Q: What is the target here?

A: It is a nuclear transport factor 2 family protein from Hyphomicrobiales, and the sequence shown may be just one domain of it. Proteins of this family share a compact fold of helices packed against a curved sheet.

Target sequence: MSRNYEAIREHYAGNDRGDLDAMLAPVTGQTVWREMEGSAYPGTYVGRGDIIAGVFQKIGTDWENYRFTLDRLIDGGDTIVAIGTYSGTFKKTGKAMSARVVHVWDMEDGHAARFEQFADTRMMEKATR

Q: The binder is an 84-residue minibinder. Where does it sit?

Starting binder sequence: MSKLEKLEKVLKQYKRTMKMFKQIEKYYKKELEEAEERAKSADGDEKEKLRAELKKIEEAFEDFLKVRDEKKEEYREELKKLAQ

Predicted complex (target, then binder):
């Protein structure tokens, strides 16, 4: 398994234990992090601060027991693909969410140049209404 | 779900959320320290640019603290209702 694969595996392991440093280890000030249009927090976030404020912080506020469950991690060398499922309960509605998701990581020089989320946005949106 | 099961779930969610918020707070404090140092070490136009960046981080931290306090109060209210 490539060093890129191992780095991204640790990102997900860090997420499982709530370890922000491990989650952000592959992320630099130049990382372009794209949350899919139609998802909960759509947009493009650049660097750790934008990702924290625009995504992680809002997840912690808005959702109960929000989790990404990793099903498969694919080693494409400079491209790492994670396949899994988001789950959680949207606090304001009390509705549970379960959505299939794909994350694509484009790696450069041992860190993430880009992250892209592709998700079942209908399942996510239904929980918020 | 029983009242006890609901209480346990809320407490687990609270603990996880506060743990994440504490780490975010640590991140902002470190960013502020580094941004202050960079601004102090610079001169002229570069110093002015770095002071503007510092101000943006300060505003993001203030916003985060408000979110944290609001969420903490929300959990406290939910726990209070479950205790009644």
């Amino acid at each position: 398994m490539s060093r890129n694969y191992e780095a991204i595996r640790e990102h997900y392991a860090g997420n499982d234990r709530g370890d922000l440093d491990a989650m952000l280890a592959p992320v630099t000030g130049q990382t372009v992090w794209r949350e899919m249009e139609g998802s909960a927090y759509p947009g493009t976030y650049v660097g750790r601060g934008d990702i924290i404020a625009g995504v992680f912080q809002k997840i912690g506020t808005d959702w109960e027991n929000y989790r990404f469950t990793l099903d498969r991690l694919i080693d494409g060398g400079d491209t790492i693909v994670a396949i899994g499922t988001y789950s959680g309960t949207f606090k304001k509605t009390g509705k549970a969410m379960s959505a299939r998701v794909v994350h694509v990581w484009d790696m450069e020089d041992g860190h993430a140049a880009r992250f892209e989320q592709f998700a079942d946005t209908r399942m996510m949106e239904k929980a918020t209404r | 779900m029983s009242k006890l099961e609901k209480l346990e779930k809320v407490l687990k969610q609270y603990k996880r959320t506060m743990k994440m918020f504490k780490q975010i707070e640590k991140y902002y404090k470190k960013e502020l320290e580094e941004a202050e140092e960079r601004a102090k070490s610079a001169d002229g136009d570069e110093k002015e640019k770095l002071r503007a960046e510092l101000k943006k981080i300060e505003e993001a931290f203030e916003d985060f603290l408000k979110v944290r306090d609001e969420k903490k109060e929300e959990y406290r209210e939910e726990l209070k209702k479950l205790a009644q």

A: Two binder helices lie on a site built mostly from target helices and loops. Nonpolar target residues (L20, M23, I52, A53) sit among charged ones: D19, D21, D50 and E64 are acidic, while R17, R48, K58, R67 and K91 are basic. On the binder's first helix, M20 packs on the target's G18, L20 and M23, I24 on I52, and Y27 on G49 and I52. R16, K19 and Q23 hydrogen-bond to the backbone of the 15–20 stretch. On the second helix, F64 packs on Q57, K71 meets T61, and E74 and E78 lie near K91, with E78 also close to the like-charged E64.

Q: How firm is all this?

A: The structures and the binding outcomes alike are computed from models and predicted interface scores; nothing here has been measured.

Q: Start with F64L, on the second helix. Should I expect it to leave binding intact, or change it?

A: Change it, for the worse, by prediction. The binder's F64 packs on the target's Q57, and with L64 the model no longer settles on a trustworthy pose. Leucine is smaller and has no aromatic ring, which may leave Q57 poorly covered. The starting design remains the best.

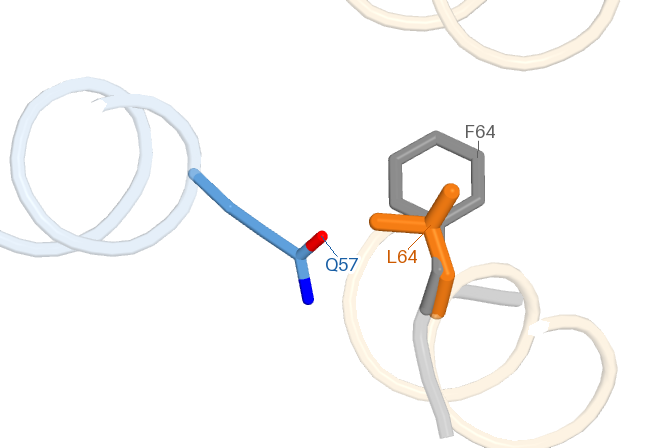
F64L laid onto the earlier design's pose, with the old side chain in gray, the new one in orange and the target's Q57 in blue. The close-ups each come from a single predicted structure, whose polar contacts are dashed; the description keeps to bonds found in a majority of the models.

Q: Next, a double mutant on the first helix: K12Q with T17V. Is it expected to be affinity-enhancing or affinity-reducing?

A: Expected to be neither. K12 only grazes the target's R67, and Q12 has no lasting contact. T17 starts with none, and V17 just reaches G60. Both positions seem to lie at the margin of the interface. The best design so far is unchanged.

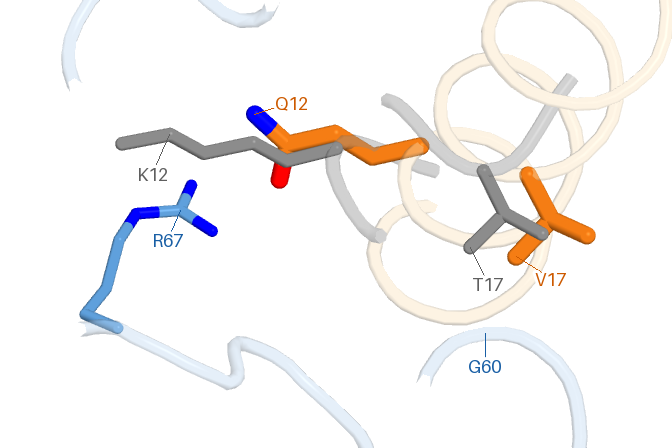
K12Q and T17V, with the target's G60 and R67.

Q: Classify the mutant that pairs R16V with F64L: enhancing, reducing or neutral?

A: Affinity-reducing, by prediction. R16 hydrogen-bonds to the backbone of the target's N15, though it also sits near the like-charged R67. Valine's side chain cannot make that bond, and neither new residue is placed with confidence. F64L falls short on its own, so the pair doesn't show what R16V contributes. Neither edit is kept.

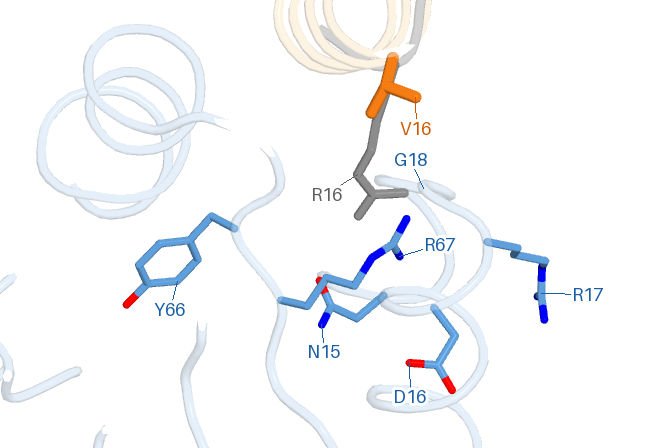
R16V laid onto the earlier design's pose, with the target's N15, D16, R17, G18, Y66 and R67.

Q: Evaluate the effect of Q13K on affinity.

A: Affinity is predicted to decrease. Q13 touches the target's N65 only lightly, and K13 has no reliable placement. A positive charge might be expected to suit the nearby acidic E64, so the contacts don't explain this loss. Q13 stays.

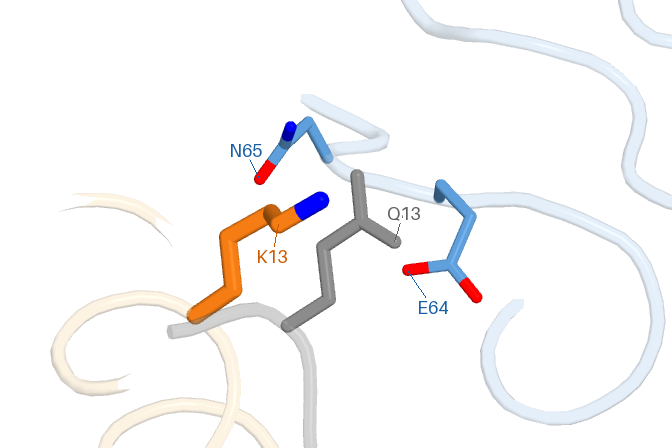
Q13K, with the target's E64 and N65.

Q: Is K71V, on the second helix, a neutral change as far as binding goes?

A: No, it's beneficial, and the predicted gain is large. K71 packs on the target's T61 and hydrogen-bonds to its backbone; V71 gives up the bond but keeps the packing. A likely reason is that a compact, nonpolar side chain suits this spot better than a long, charged one. Elsewhere, R16 shifts its backbone bond from N15 to Y66. K71V is carried forward.

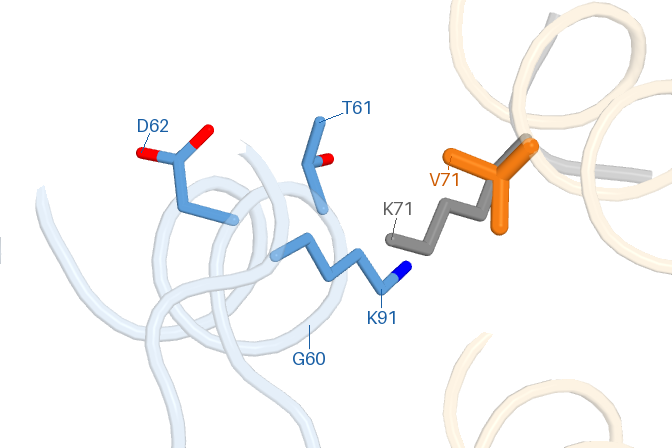
K71V, with the target's G60, T61, D62 and K91.

Q: With V71 in place, take E78K. Assuming it were built, would it beat the best design so far?

A: Most likely, yes, by a plain margin in the predictions. E78 sits close to the target's E64, acid against acid. K78 reverses the binder's charge and forms a salt bridge with E64, which probably accounts for the gain. This edit becomes part of the best design so far.

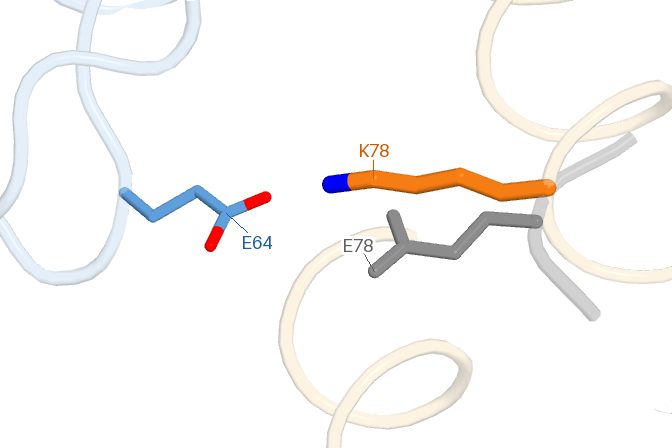
E78K, with the target's E64.

Q: Now two edits on the first helix, Q13I and Y27E. Should I expect them to leave binding intact, or change it?

A: Change it, much for the worse, in the model. Q13 now packs on the target's E64 and hydrogen-bonds to the backbone of N65. Y27 packs on R48, G49 and I52 and bonds to the backbone of G49. Neither replacement gets a dependable position. Isoleucine can't hydrogen-bond through its side chain and glutamate lacks an aromatic ring, but the pair can't say which edit costs more. Both are dropped.

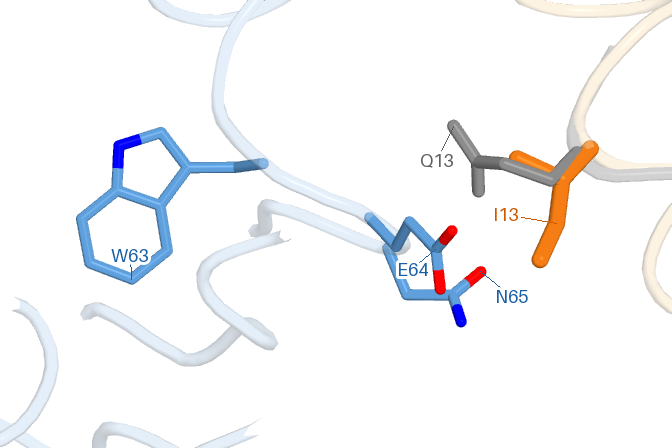
Q13I laid onto the earlier design's pose, with the target's W63, E64 and N65.

Q: Are A60L and V67D, together on the second helix, expected to be affinity-enhancing or affinity-reducing?

A: Expected to be enhancing, by a plain margin. A60 has no steady contact, and L60 just reaches the target's A53. V67 packs on T61; D67 keeps that packing and adds a hydrogen bond to Q57. The new polar contact may help, but the two edits came together, so neither can claim the gain. Both are carried forward.

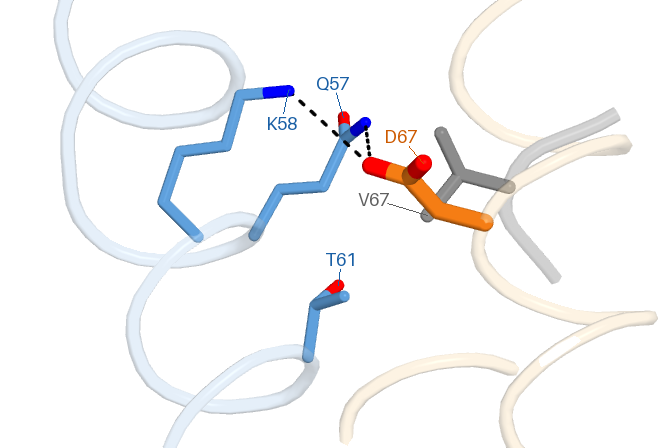
V67D, with the target's Q57, K58 and T61.

Q: Classify Y27W, made on that updated design.

A: Neutral, by prediction. W27 still packs on the target's R48, G49 and I52, but loses the hydrogen bond to the backbone of G49, and Q13 loses its contacts with E64 and N65. A large aromatic side chain is kept, which may be what counts most here. The best design so far keeps Y27.

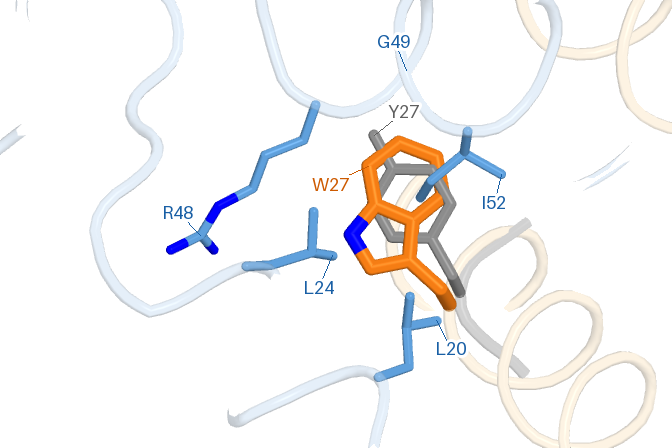
Y27W, with the target's L20, L24, R48, G49 and I52.

Q: Evaluate the effect of I24E on affinity.

A: Affinity is predicted to decrease sharply. I24 packs on the target's I52 and Q57, while E24 cannot be placed with confidence. Putting a charge against nonpolar I52 is the probable fault. I24 stays.

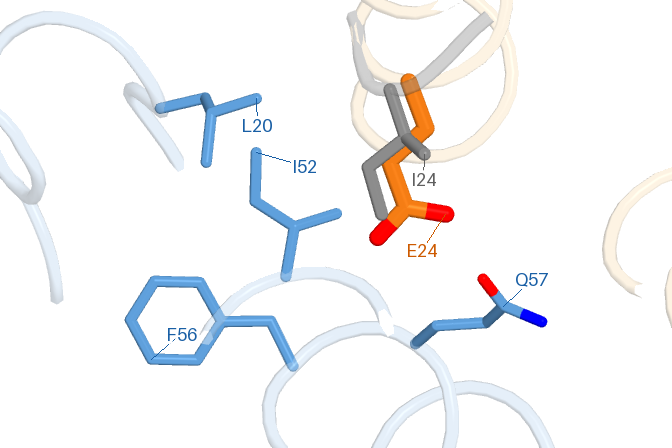
I24E laid onto the earlier design's pose, with the target's L20, I52, F56 and Q57.

Q: Is Y28R a neutral change as far as binding goes?

A: Yes, neutral, in the predictions. Y28 hydrogen-bonds to the target's Q57. R28 gives that up but packs on G49 and bonds to its backbone, so one set of contacts seems to stand in for another. Y28 is retained.

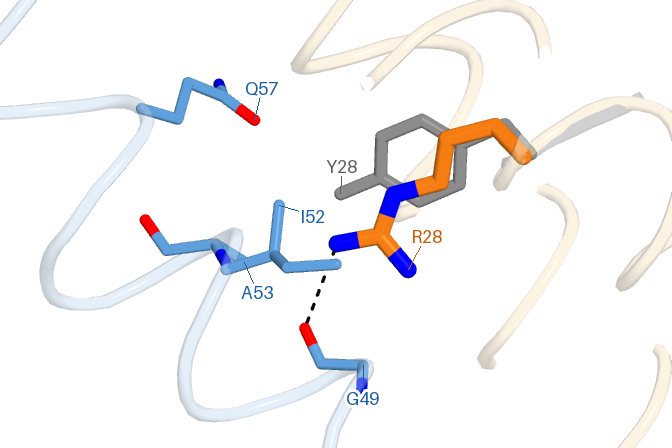
Y28R, with the target's G49, I52, A53 and Q57.

Q: Back to position 13 with Q13E. Would that mutant beat the best design so far?

A: Probably not; the model has them even. E13 keeps every contact of Q13: packing on the target's E64 and N65, and a hydrogen bond to the backbone of N65. The added negative charge near E64 brings no visible penalty. Q13 remains.

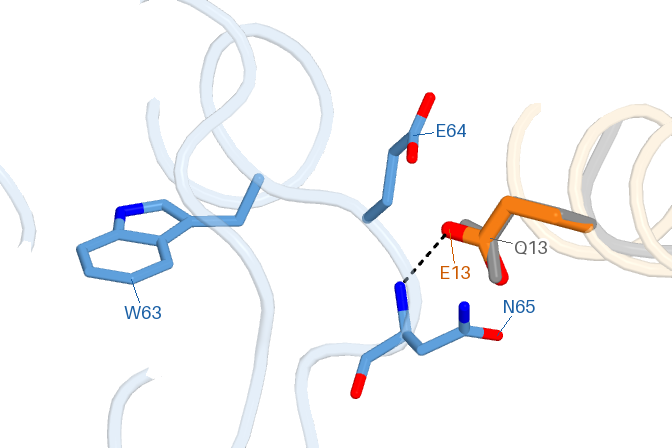
Q13E, with the target's W63, E64 and N65.

Q: Should I expect K78R to leave binding intact, or change it?

A: Leave it intact, as predicted. Lysine and arginine are both positively charged, and each forms a salt bridge with the target's E64. Around them, Y75 gains a hydrogen bond to E64, while R16 loses its bond to the backbone of Y66. The best design so far keeps K78.

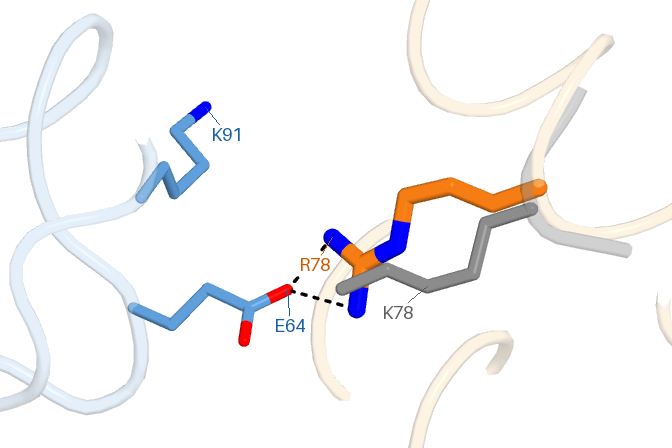
K78R, with the target's E64 and K91.

Q: Then F21Y on the first helix with E74Y on the second. Is the pair expected to be enhancing or reducing?

A: Expected to be neither. F21 packs on the target's G60, and Y21 adds hydrogen bonds to T61 and to the backbone of Q57. E74 gives up its salt bridge with K91; Y74 packs on K91 and E64 and bonds to E64. The added contacts may be offset by the lost charge pair, though the double mutant can't settle that. Neither edit is adopted.

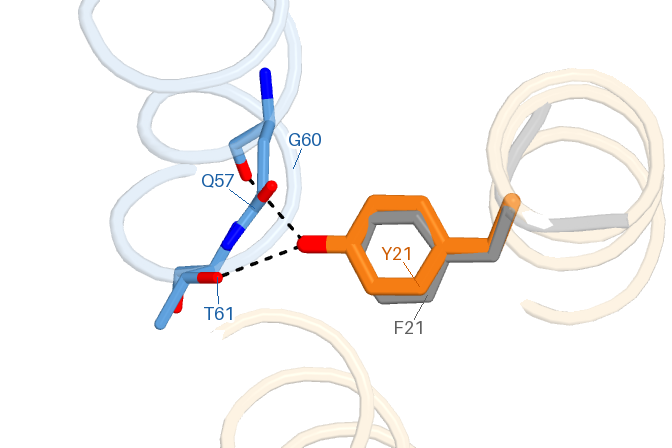
F21Y, with the target's Q57, G60 and T61.

Q: Classify the mutant carrying Q13N and Y28F, both on the first helix.

A: Affinity-enhancing, by a plain predicted margin. N13 keeps its packing on the target's E64 but loses the contacts with N65. F28 trades the hydrogen bond to Q57 for packing on I52, a nonpolar match that may help. D63 and Y75 also gain hydrogen bonds, to Q57 and E64. The gain belongs to the pair, and both edits are carried forward.

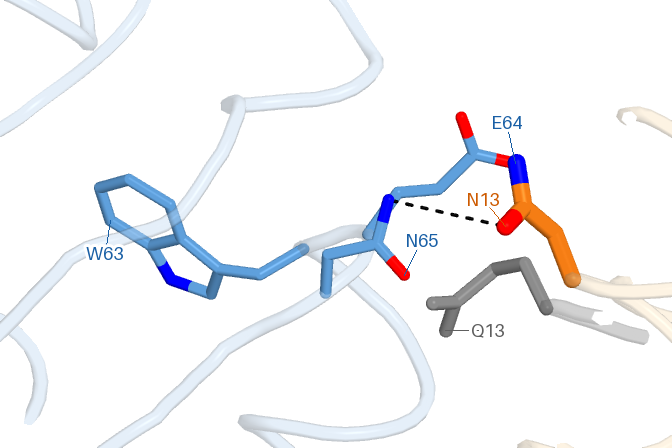
Q13N, with the target's W63, E64 and N65.

Q: Evaluate Y27W again, now on this newer design.

A: No discernible effect on affinity is predicted. As before, tryptophan keeps the packing on the target's R48, G49 and I52 and loses the bond to the backbone of G49. Y27 stays.

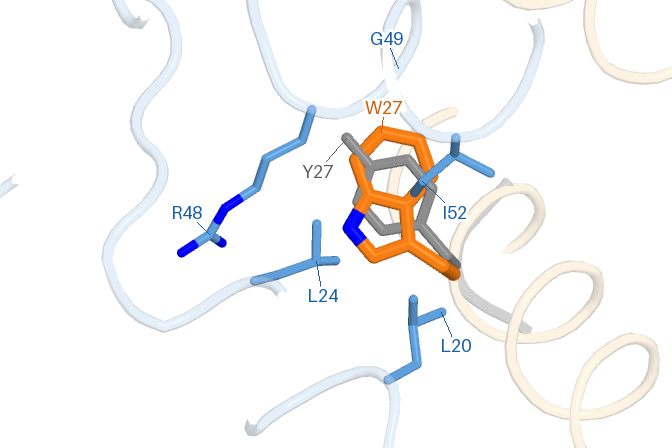
Y27W in the newer design, with the target's L20, L24, R48, G49 and I52.

Q: Is Y27W combined with E36K a neutral change?

A: Yes, neutral, by prediction. W27 behaves as it does alone, and position 36 has no steady contact with the target as either glutamate or lysine. Neither edit is taken up.

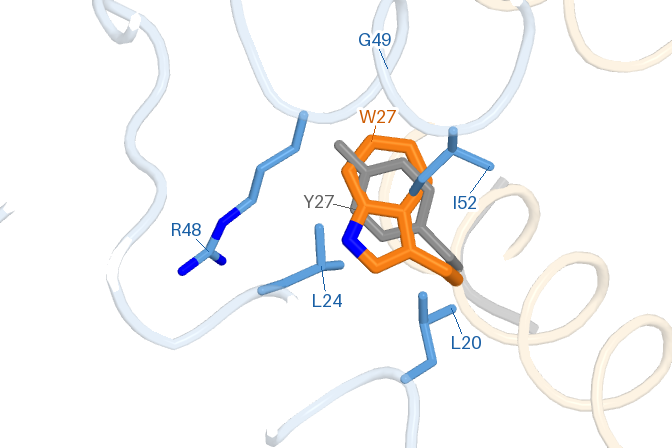
Y27W from the mutant that also carries E36K, with the target's L20, L24, R48, G49 and I52.

Q: Would F28I beat the best design so far?

A: Probably not; it is predicted to fall far short. F28 packs on the target's I52, but I28 makes no steady contact, and Y27 loses its hold on G49. Isoleucine is nonpolar too, so the loss probably reflects its smaller size and missing ring. F28 stays.

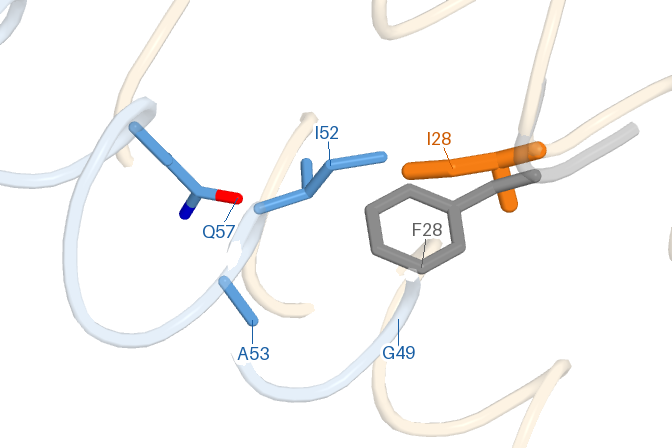
F28I, with the target's G49, I52, A53 and Q57.

Q: And Y27E by itself: should I expect it to leave binding intact, or change it?

A: Change it, much for the worse, in the predictions. E27 forms a salt bridge with the target's R48 and still touches I52, but it loses G49 and sits near the like-charged D21. One charge pair apparently doesn't make up for the lost aromatic packing. Y27 stays.

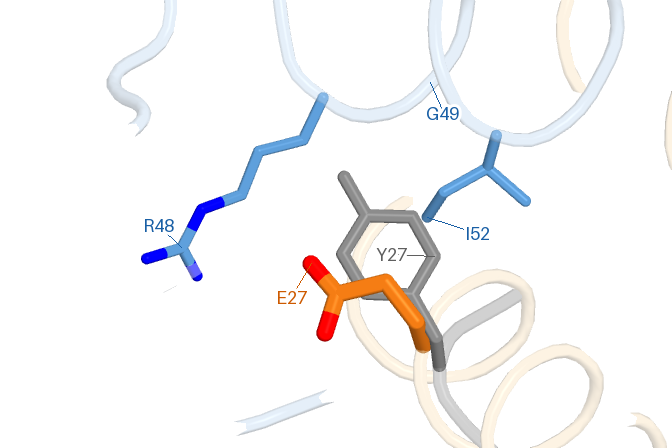
Y27E, with the target's R48, G49 and I52.

Q: Which design comes out best overall?

A: The one carrying Q13N, Y28F, A60L, V67D, K71V and E78K. It is predicted to bind far better than the starting design.

Final binder sequence: MSKLEKLEKVLKNYKRTMKMFKQIEKYFKKELEEAEERAKSADGDEKEKLRAELKKIEELFEDFLKDRDEVKEEYREKLKKLAQ

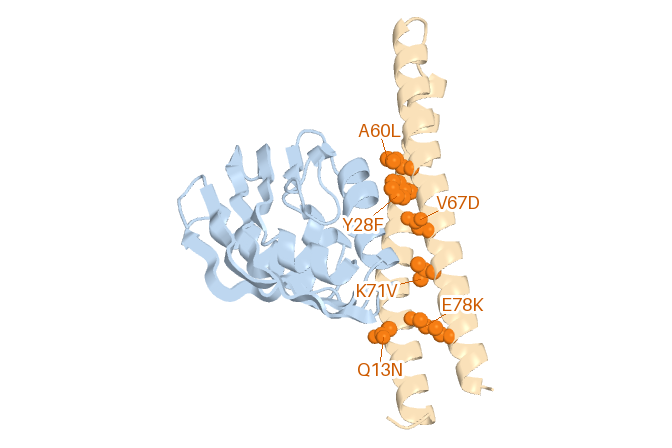
The whole final complex, with the target in pale blue, the binder in pale orange, and the side chains that differ from the start as orange spheres.

Q: So what does this target want from a binder?

A: The predictions favor a nonpolar, largely aromatic face on the first helix. Position 27 wants a large aromatic against R48, G49 and I52: tyrosine and tryptophan rank alike, while glutamate fails. Position 24 wants a nonpolar residue against I52 and Q57, not a charge. Position 28 accepts tyrosine, arginine or phenylalanine, but not isoleucine. M20 packs on L20 and M23 throughout, though it is never varied.

On the second helix, position 64 favors phenylalanine over leucine against Q57, and position 71 favors compact valine over lysine beside T61. Position 78 wants a positive charge facing E64, and lysine and arginine serve equally. Aspartate at 67, which reaches Q57 and K58 in the final model, looks promising, but it was only tried together with A60L.

Position 13 is less clear: glutamine and glutamate rank alike, lysine does worse, and asparagine is known only alongside Y28F. The main things to avoid are charges buried against I52, acids facing E64 from position 78, and shrinking the aromatic residues at 28 and 64. Extra hydrogen bonds alone are a poor guide, since several mutants gain them without any predicted improvement.